The target is a chromosome organization and biogenesis-related protein from Trichosporon asahii var. asahii.

Target sequence: MADPSSSGSGPRQLPVNLFTRSDSYAIPQSTYFIPADWRRFQLSELINKVLGHGGDSGVAPVPFDFVVEGEVLRGSLENWVKRHRGDDEETAISIEYMQSVMPPTEAGRWEQEDWVSGISLQRKG

Starting minibinder sequence: PPFPLTEEEREFLRDLRRHSRGSYRYMMRILNMPEGEVSEEEKRQALQAMMIFHRAVREMQAQQ

Computed backbone of the complex, before any changes:
Amino acid sequence: MADPSSSGSGPRQLPVNLFTRSDSYAIPQSTYFIPADWRRFQLSELINKVLGHGGDSGVAPVPFDFVVEGEVLRGSLENWVKRHRGDDEETAISIEYMQSVMPPTEAGRWEQEDWVSGISLQRKG
Amino acid sequence: PPFPLTEEEREFLRDLRRHSRGSYRYMMRILNMPEGEVSEEEKRQALQAMMIFHRAVREMQAQQ
Repeated sequence: MADPSSSGSGPRQLPVNLFTRSDSYAIPQSTYFIPADWRRFQLSELINKVLGHGGDSGVAPVPFDFVVEGEVLRGSLENWVKRHRGDDEETAISIEYMQSVMPPTEAGRWEQEDWVSGISLQRKG
Repeated sequence: PPFPLTEEEREFLRDLRRHSRGSYRYMMRILNMPEGEVSEEEKRQALQAMMIFHRAVREMQAQQ
């Protein structure tokens, strides 16, 4: 029973599977159809809402980055689909998410060890 | 026999159909699969996960 879902005039939806390698930010696994024009911002807001961050929770939203088949997501999901799958919008998109990494976080860890040990592993930049 | 649904789950599925037809069709496909392919426990887990995601998306939409 093929139903042409083009009867609606709104934005198309794409099936996604969101997963992470961080146990701290894991959410239930499910396929959900989200608006095709969503970008990093909307995906990050979704993850935070599923985790219960923000609002009256006392937990601030966490910034997330997204990787699709080894490529950092830089535009919308539909742009990614067109570049990699043409017009195939029925195959679920597996999207890995992770907390955004900032250079000061990495540098701070190494600096702390250097101060304690007296051995410098610090990269000069 | 159809997969048993609570009143809350029926209301959820009606809202899902209205706001995310693709997710609704996916969920109904899972619920209608034979027990040999998808167990009742797996169907229950999938339904609960879909409810969590749908609630989050609806809250995002309500903030607009």

Nothing here is measured in a lab: the structures and the effect of each mutation alike come from computer prediction.

True or false: the R21H mutant is predicted to bind the target less tightly than the starting design does.

Prediction: False; binding is roughly equal. Arg21, in the binder's second helix, only grazes the target's Gln13, and histidine does the same. With so little contact, the long, positively charged side chain seems dispensable. The starting design remains the current lead.

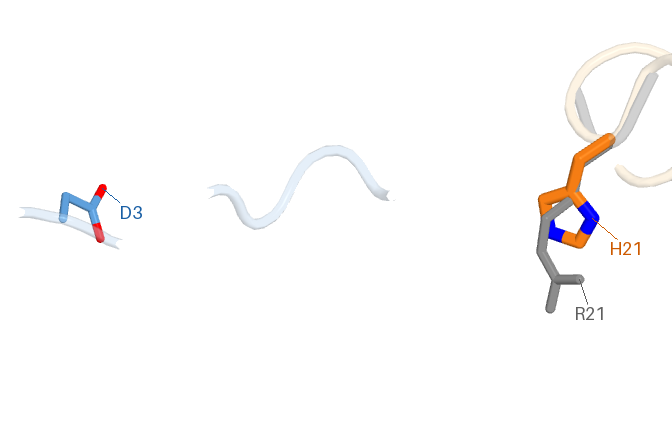
R21H near the target's Asp3, with the old side chain in gray, the new one in orange and target residues in blue. These views use one predicted model apiece and draw its polar contacts as dashes; the discussion ignores those that don't recur across predictions.

True or false: in the model, the S20Q mutant would outperform the current lead in binding the target.

Prediction: False, it would underperform. From a binder loop, Ser20 hydrogen bonds to the target's Gln13 and to the backbone of its Phe33. Glutamine keeps only the bond to Gln13. Binder Leu16 also leaves target Tyr32, although binder Tyr26 gains contact with Phe33. A longer side chain probably fits poorly where the loop lies close to the target's strands.

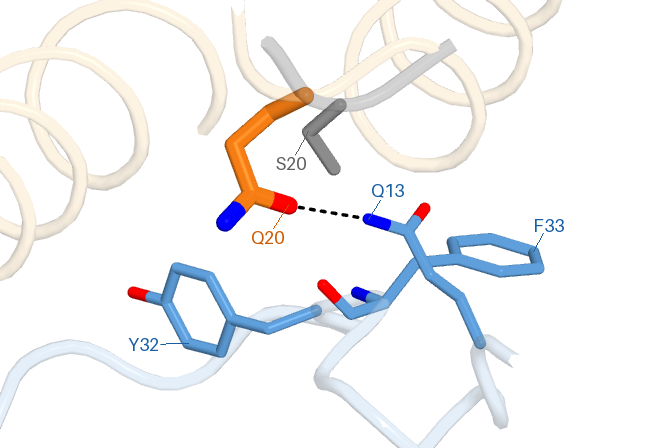
S20Q with the target's Gln13, Tyr32 and Phe33.

What's the likely effect of M60F?

Prediction: Likely a large loss in binding. Met60, in the binder's third helix, nestles against the target's Trp38, Gln42, Glu45, Leu46 and Lys49. Phenylalanine loses Gln42 and Leu46, and the binder shifts, giving up several contacts with target Tyr32 and Phe33. Both side chains are hydrophobic, but a rigid ring apparently cannot follow this surface as flexible methionine does.

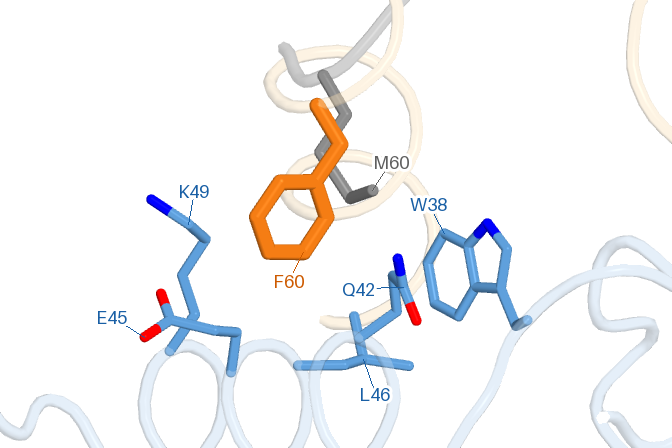
M60F with the target's Trp38, Gln42, Glu45, Leu46 and Lys49, the old binder laid onto the new pose.

True or false: the M50T mutant is expected to bind the target less tightly than the current lead does.

Prediction: False; the two bind about equally. Met50, in the binder's third helix, rests on the target's Tyr32. Threonine keeps that contact and adds a hydrogen bond to target Ser30, while binder Ala49 and Phe53 pick up target Ser30 and Leu18, respectively. The position accepts a small polar residue, but the added contacts bring no clear benefit, and Met50 stays.

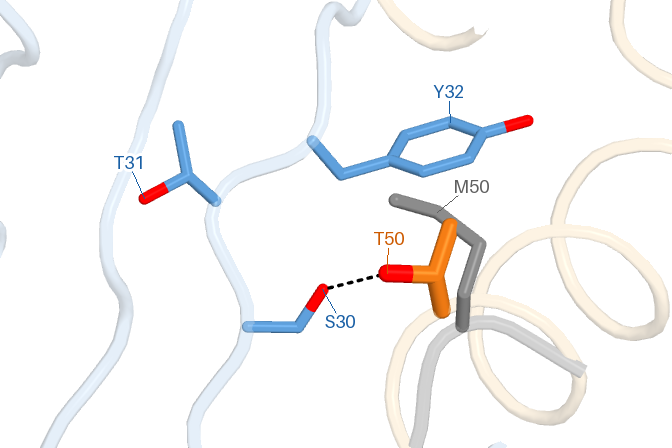
M50T with the target's Ser30, Thr31 and Tyr32.

True or false: the Y26W mutant would outperform the current lead in predicted binding.

Prediction: False, the two would tie. Tyr26, in the binder's second helix, lies against the target's Thr31, and tryptophan does likewise. The larger ring finds no new partner, which may be why it adds nothing. The mutation is not kept.

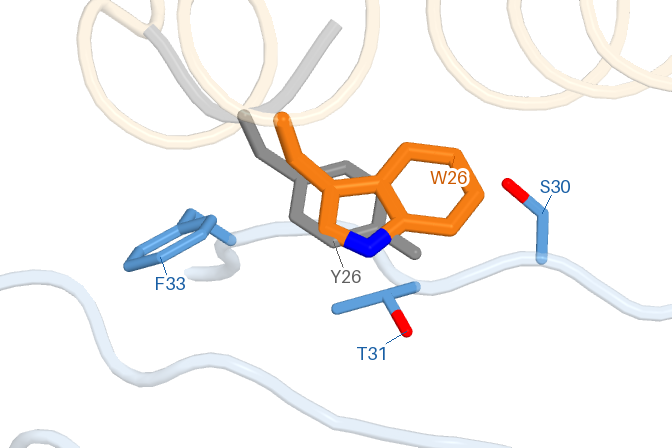
Y26W with the target's Ser30, Thr31 and Phe33.

What effect is V57T likely to have?

Prediction: Likely a loss in binding. Val57, in the binder's third helix, sits against the target's Tyr32 and Trp38. Threonine keeps Trp38 but trades Tyr32 for Pro35 as the binder moves, and binder Leu16, Ser20 and Ser23 lose contacts too. Threonine is close to valine in shape, so the likely problem is a hydroxyl group placed among hydrophobic neighbors.

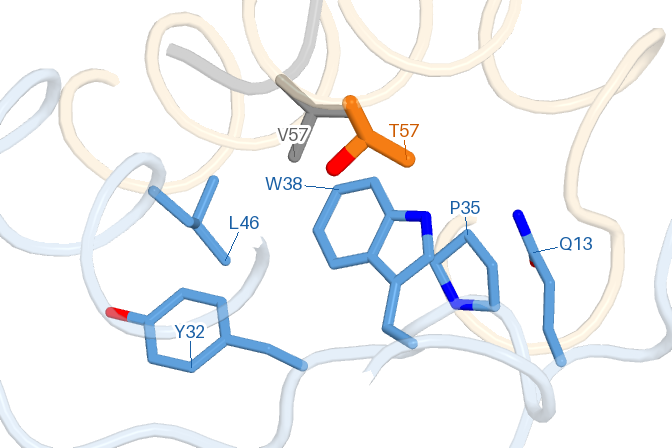
V57T with the target's Gln13, Tyr32, Pro35, Trp38 and Leu46.

True or false: the Y26N mutant is modelled as binding less tightly than the current lead.

Prediction: False; binding is much the same. Asparagine replaces the binder ring's packing against target Thr31 with a hydrogen bond to that residue's backbone. Binder Phe53 gains the target's Leu18 and Ile34, while binder Leu16 and Ser23 leave Tyr32 and Ser20 loses its bond to Phe33. The gains and losses may simply cancel. The current lead keeps Tyr26.

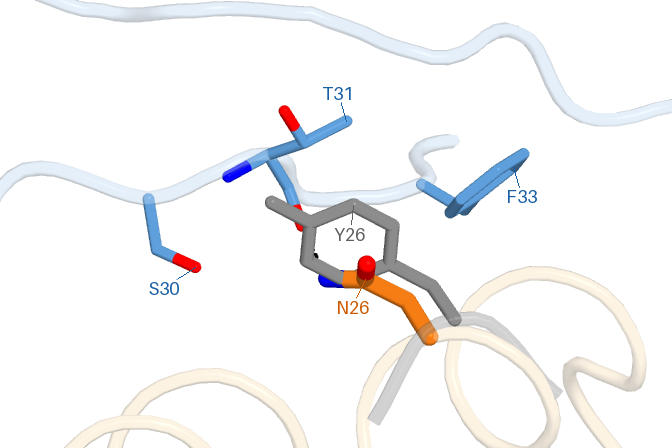
Y26N with the target's Ser30, Thr31 and Phe33.

True or false: the S20L mutant would be expected to outperform the current lead in binding the target.

Prediction: False, it would do worse. Leucine touches the target's Gln13, but its side chain cannot form the hydrogen bonds that binder Ser20 makes to Gln13 and Phe33. The binder shifts, and new hydrophobic contacts from its Phe53 and Val57 do not make up the difference. Together with S20Q, this suggests that the loop position suits a small polar residue.

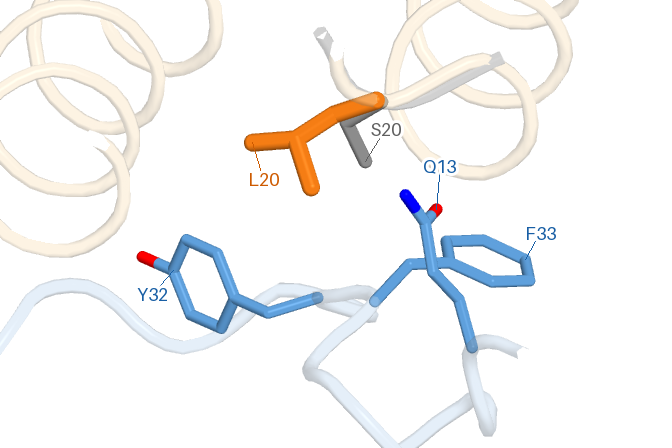
S20L with the target's Gln13, Tyr32 and Phe33.

What's the likely effect of I52L?

Prediction: Likely no real change. Ile52, in the binder's third helix, contacts the target's Val50. Leucine keeps that contact and also reaches target Pro28. Either hydrophobic shape appears to cover this spot well enough, and Ile52 stays.

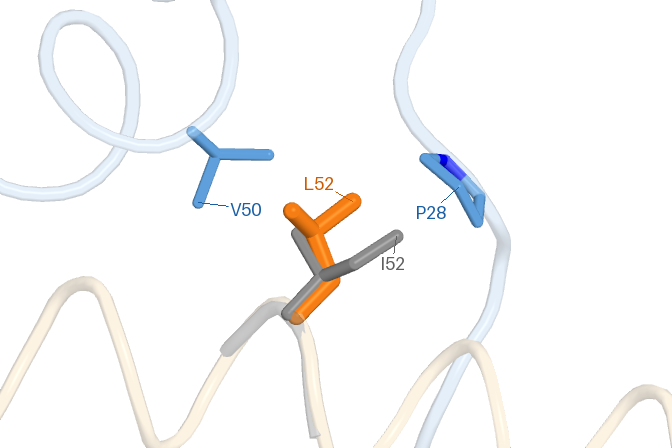
I52L with the target's Pro28 and Val50.

True or false: the S23G mutant is predicted to bind the target less tightly than the current lead does.

Prediction: False; it binds more tightly. Ser23, in the binder's second helix, touches the target's Tyr32 and hydrogen bonds to the backbone of Phe33, whereas glycine only brushes Phe33. The binder settles into a new position, with its Tyr26 bonding to target Ser30 and resting on Phe33, and its Ala49 meeting Tyr32. Binder Leu16 and Met50 lose their packing against Tyr32, and Ser20 its bond to Phe33. Removing the side chain may allow a better overall fit, worth more than the contacts given up. This mutant becomes the current lead.

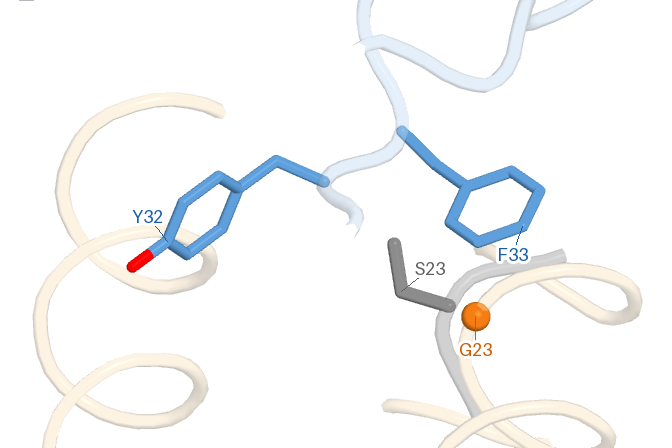
S23G with the target's Tyr32 and Phe33.

True or false: in the model, the A49L mutant would outperform the current lead.

Prediction: False, it would bind far less well. Ala49, in the binder's third helix, tucks against the target's Pro28 and Tyr32, while leucine touches only Pro28. The size of the drop suggests a space that fits a methyl group but has little room for a longer, branched side chain.

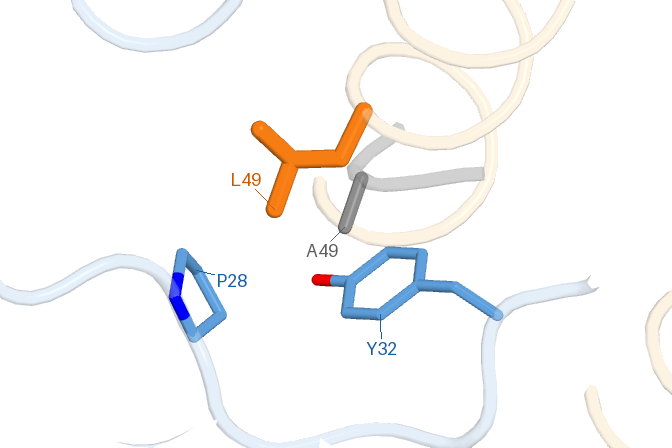
A49L with the target's Pro28 and Tyr32.

What is M50N likely to do to binding?

Prediction: Likely a gain. In the current lead, binder Met50 only skims the target's Thr31 and Tyr32. Asparagine packs against Tyr32 and hydrogen bonds to target Ser30, while binder Tyr26 gives up its own bond to Ser30 and Ala49 leaves Tyr32. A compact polar group seems to suit this partly polar spot. Threonine also bonded to Ser30 and only tied, but that was before S23G, so the benefit may depend on the side chain, the new pose or both. The current lead now carries S23G and M50N.

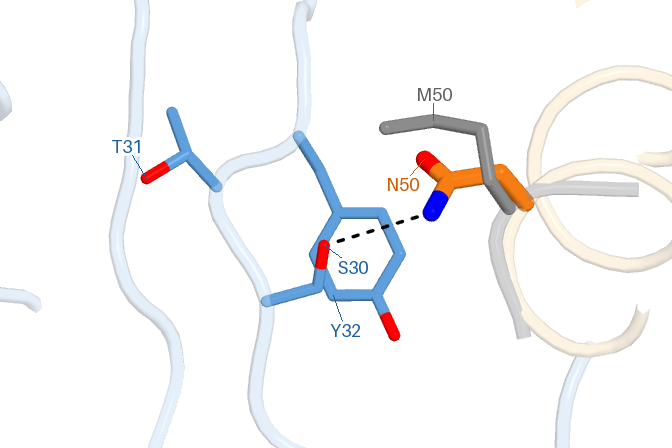
M50N with the target's Ser30, Thr31 and Tyr32.

True or false: the H19F mutant is expected to bind less tightly than the current lead.

Prediction: True, it binds less tightly. His19, in the binder's first helix, makes only glancing contact with the target's Gln13. With phenylalanine there, the binder's backbone hydrogen bonds to Gln13, and its Ala49 regains target Tyr32. These apparent gains do not explain the decline. His19 is retained.

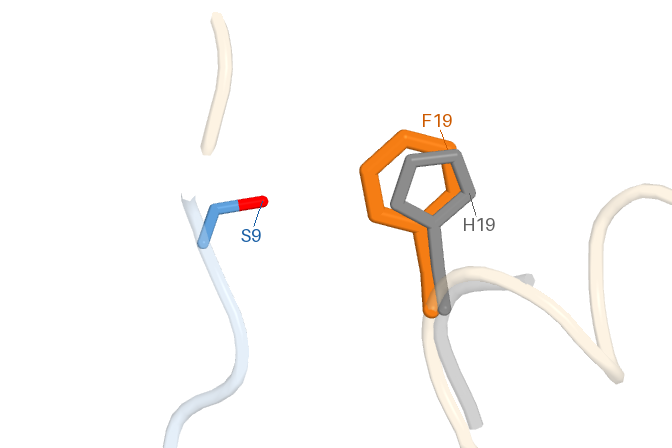
H19F near the target's Ser9.

True or false: the M60Y mutant would outperform the current lead in predicted binding.

Prediction: False, it would fall far behind. Tyrosine keeps the target's Trp38 and Gln42 but loses Glu45, Leu46 and Lys49, all of which binder Met60 reaches. Binder Val57 also parts from Leu46, and new contacts from binder Gln45 and Ala49 do not compensate. As with phenylalanine, an aromatic ring seems to be the wrong shape for this site.

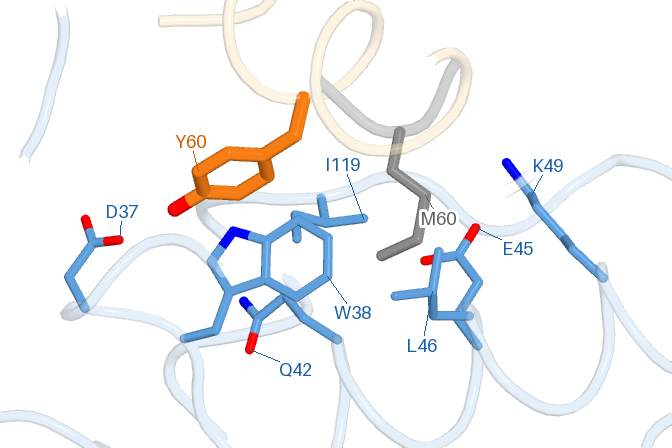
M60Y with target residues including Trp38, Gln42, Glu45, Leu46 and Lys49.

What's the likely effect of Y26R?

Prediction: Likely weaker binding. Binder Tyr26 now lies against the target's Thr31 and Phe33 and hydrogen bonds to the Thr31 backbone. Arginine preserves the packing but not the bond. The missing bond or the added charge may be responsible. Tryptophan made no such bond and still tied in the starting design, so the position may have become more selective in the new pose. Tyr26 stays.

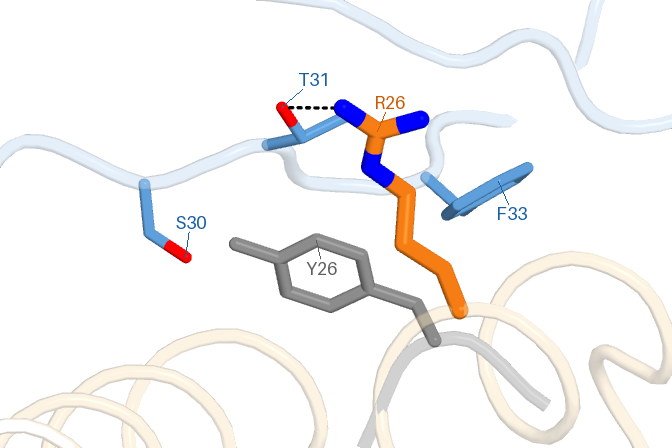
Y26R with the target's Ser30, Thr31 and Phe33.

True or false: the Q61Y mutant is modelled as binding the target less tightly than the current lead does.

Prediction: True, and by a wide margin. Gln61, near the end of the binder's third helix, sits lightly beside the target's Pro11, Pro35 and Trp38. Tyrosine packs against Pro11 alone. A bulky ring may be awkward here, but the contacts do not account for so large a loss.

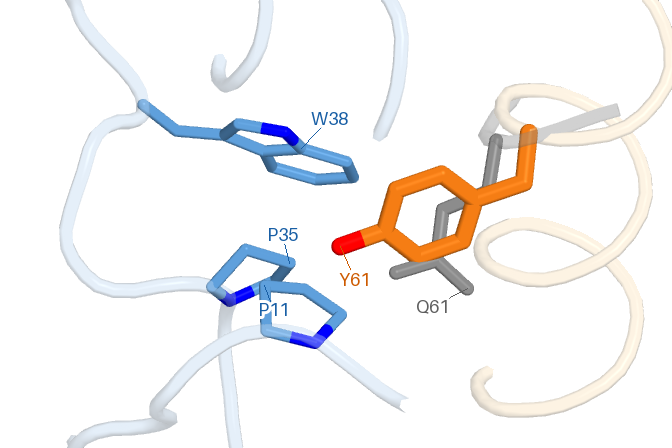
Q61Y with the target's Pro11, Pro35 and Trp38.

True or false: the A49V mutant would be expected to outperform the current lead.

Prediction: False, it would underperform. Binder Ala49 now touches only the target's Pro28, and valine adds Tyr32. Yet a further contact need not mean a better fit. Both valine and leucine fare worse than alanine, consistent with a tight space, and valine's branching next to the backbone is also less favorable in a helix.

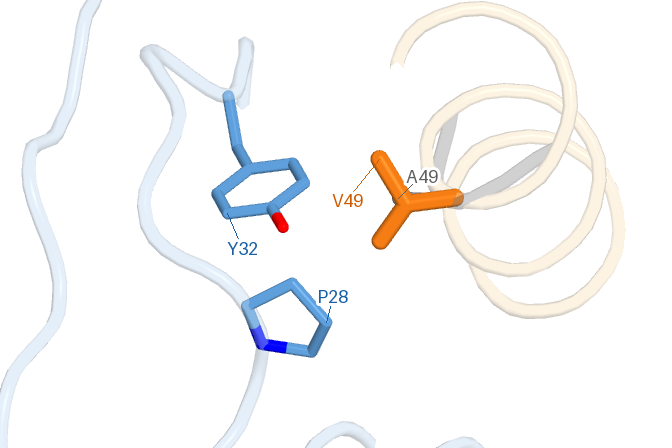
A49V with the target's Pro28 and Tyr32.

What effect is G22L likely to have?

Prediction: Likely a loss in binding. Gly22, in the binder's second helix, is just within reach of the target's Phe33. Leucine packs against that residue, and binder Ala49 regains target Tyr32, so lost contacts do not explain the result. As at neighboring position 23, the binder may sit best with no side chain in the way.

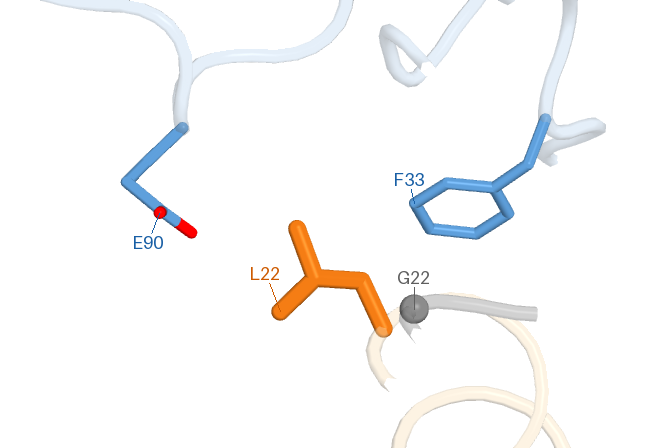
G22L with the target's Phe33 and Glu90.

True or false: the V57L mutant is predicted to bind the target less tightly than the current lead does.

Prediction: True, its binding is weaker. In the current lead, binder Val57 fits against the target's Pro35, Trp38 and Leu46. Leucine holds on to Pro35 and Trp38 but loses Leu46. Since polar threonine and larger leucine both fall short, the site seems to need valine's compact shape as well as its hydrophobicity.

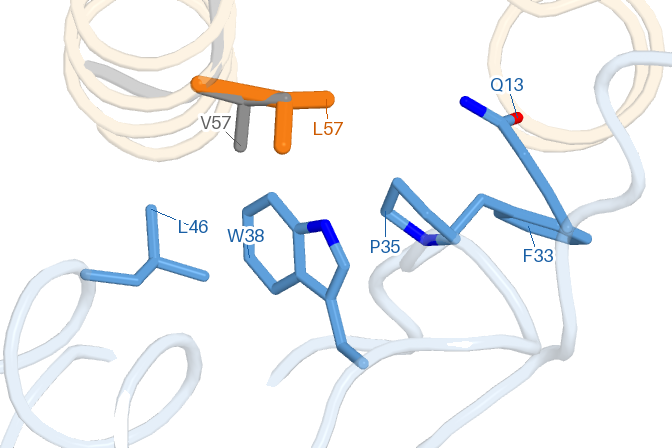
V57L with the target's Gln13, Phe33, Pro35, Trp38 and Leu46, the old binder laid onto the new pose.

The best design overall is the starting sequence with S23G and M50N. It is predicted to bind far better than the start, and its interface is modelled with confidence.

Final sequence: PPFPLTEEEREFLRDLRRHSRGGYRYMMRILNMPEGEVSEEEKRQALQANMIFHRAVREMQAQQ

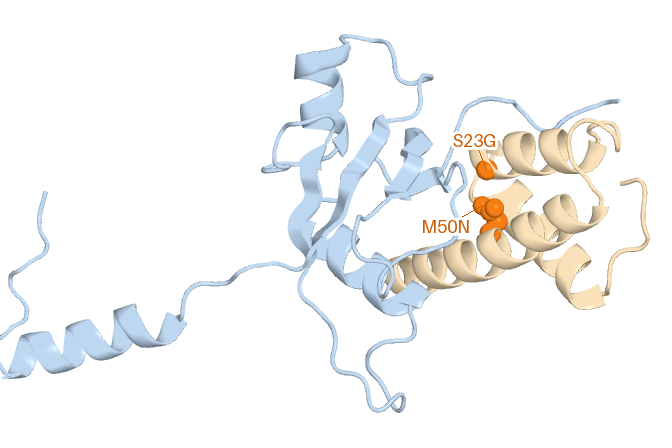
The whole final complex, with the target in pale blue, the binder in pale orange and the side chains that differ from the start as orange spheres.

The predictions favor a binder whose third helix carries most of the interface on closely fitted hydrophobic side chains. The binder's Phe53, never itself mutated, lies against the target's Leu18, Tyr32, Ile34, Leu46 and Val50. Compact Val57 meets target Pro35, Trp38 and Leu46, and flexible Met60 reaches from Trp38 across the target's helix. Binder position 49 does best as alanine, beside target Pro28, while position 52 takes isoleucine or leucine against target Val50. Binder Ala56 and Glu59, also untested, meet the target's Lys49, the glutamate through a salt bridge.

Around this core, the predictions favor uncharged polar groups: binder Ser20 bonding to target Gln13, Asn50 to Ser30, and Tyr26 to the Thr31 backbone. Glycine is preferred at binder positions 22 and 23, next to target Phe33.

The largest predicted losses come from added bulk, namely aromatic rings at binder positions 60 and 61 and leucine at 49. The predictions also argue against valine at 49, larger residues at 20 or 22, threonine or leucine at 57, arginine at 26 and phenylalanine at 19. On this target, they favor a close fit over simply adding contacts.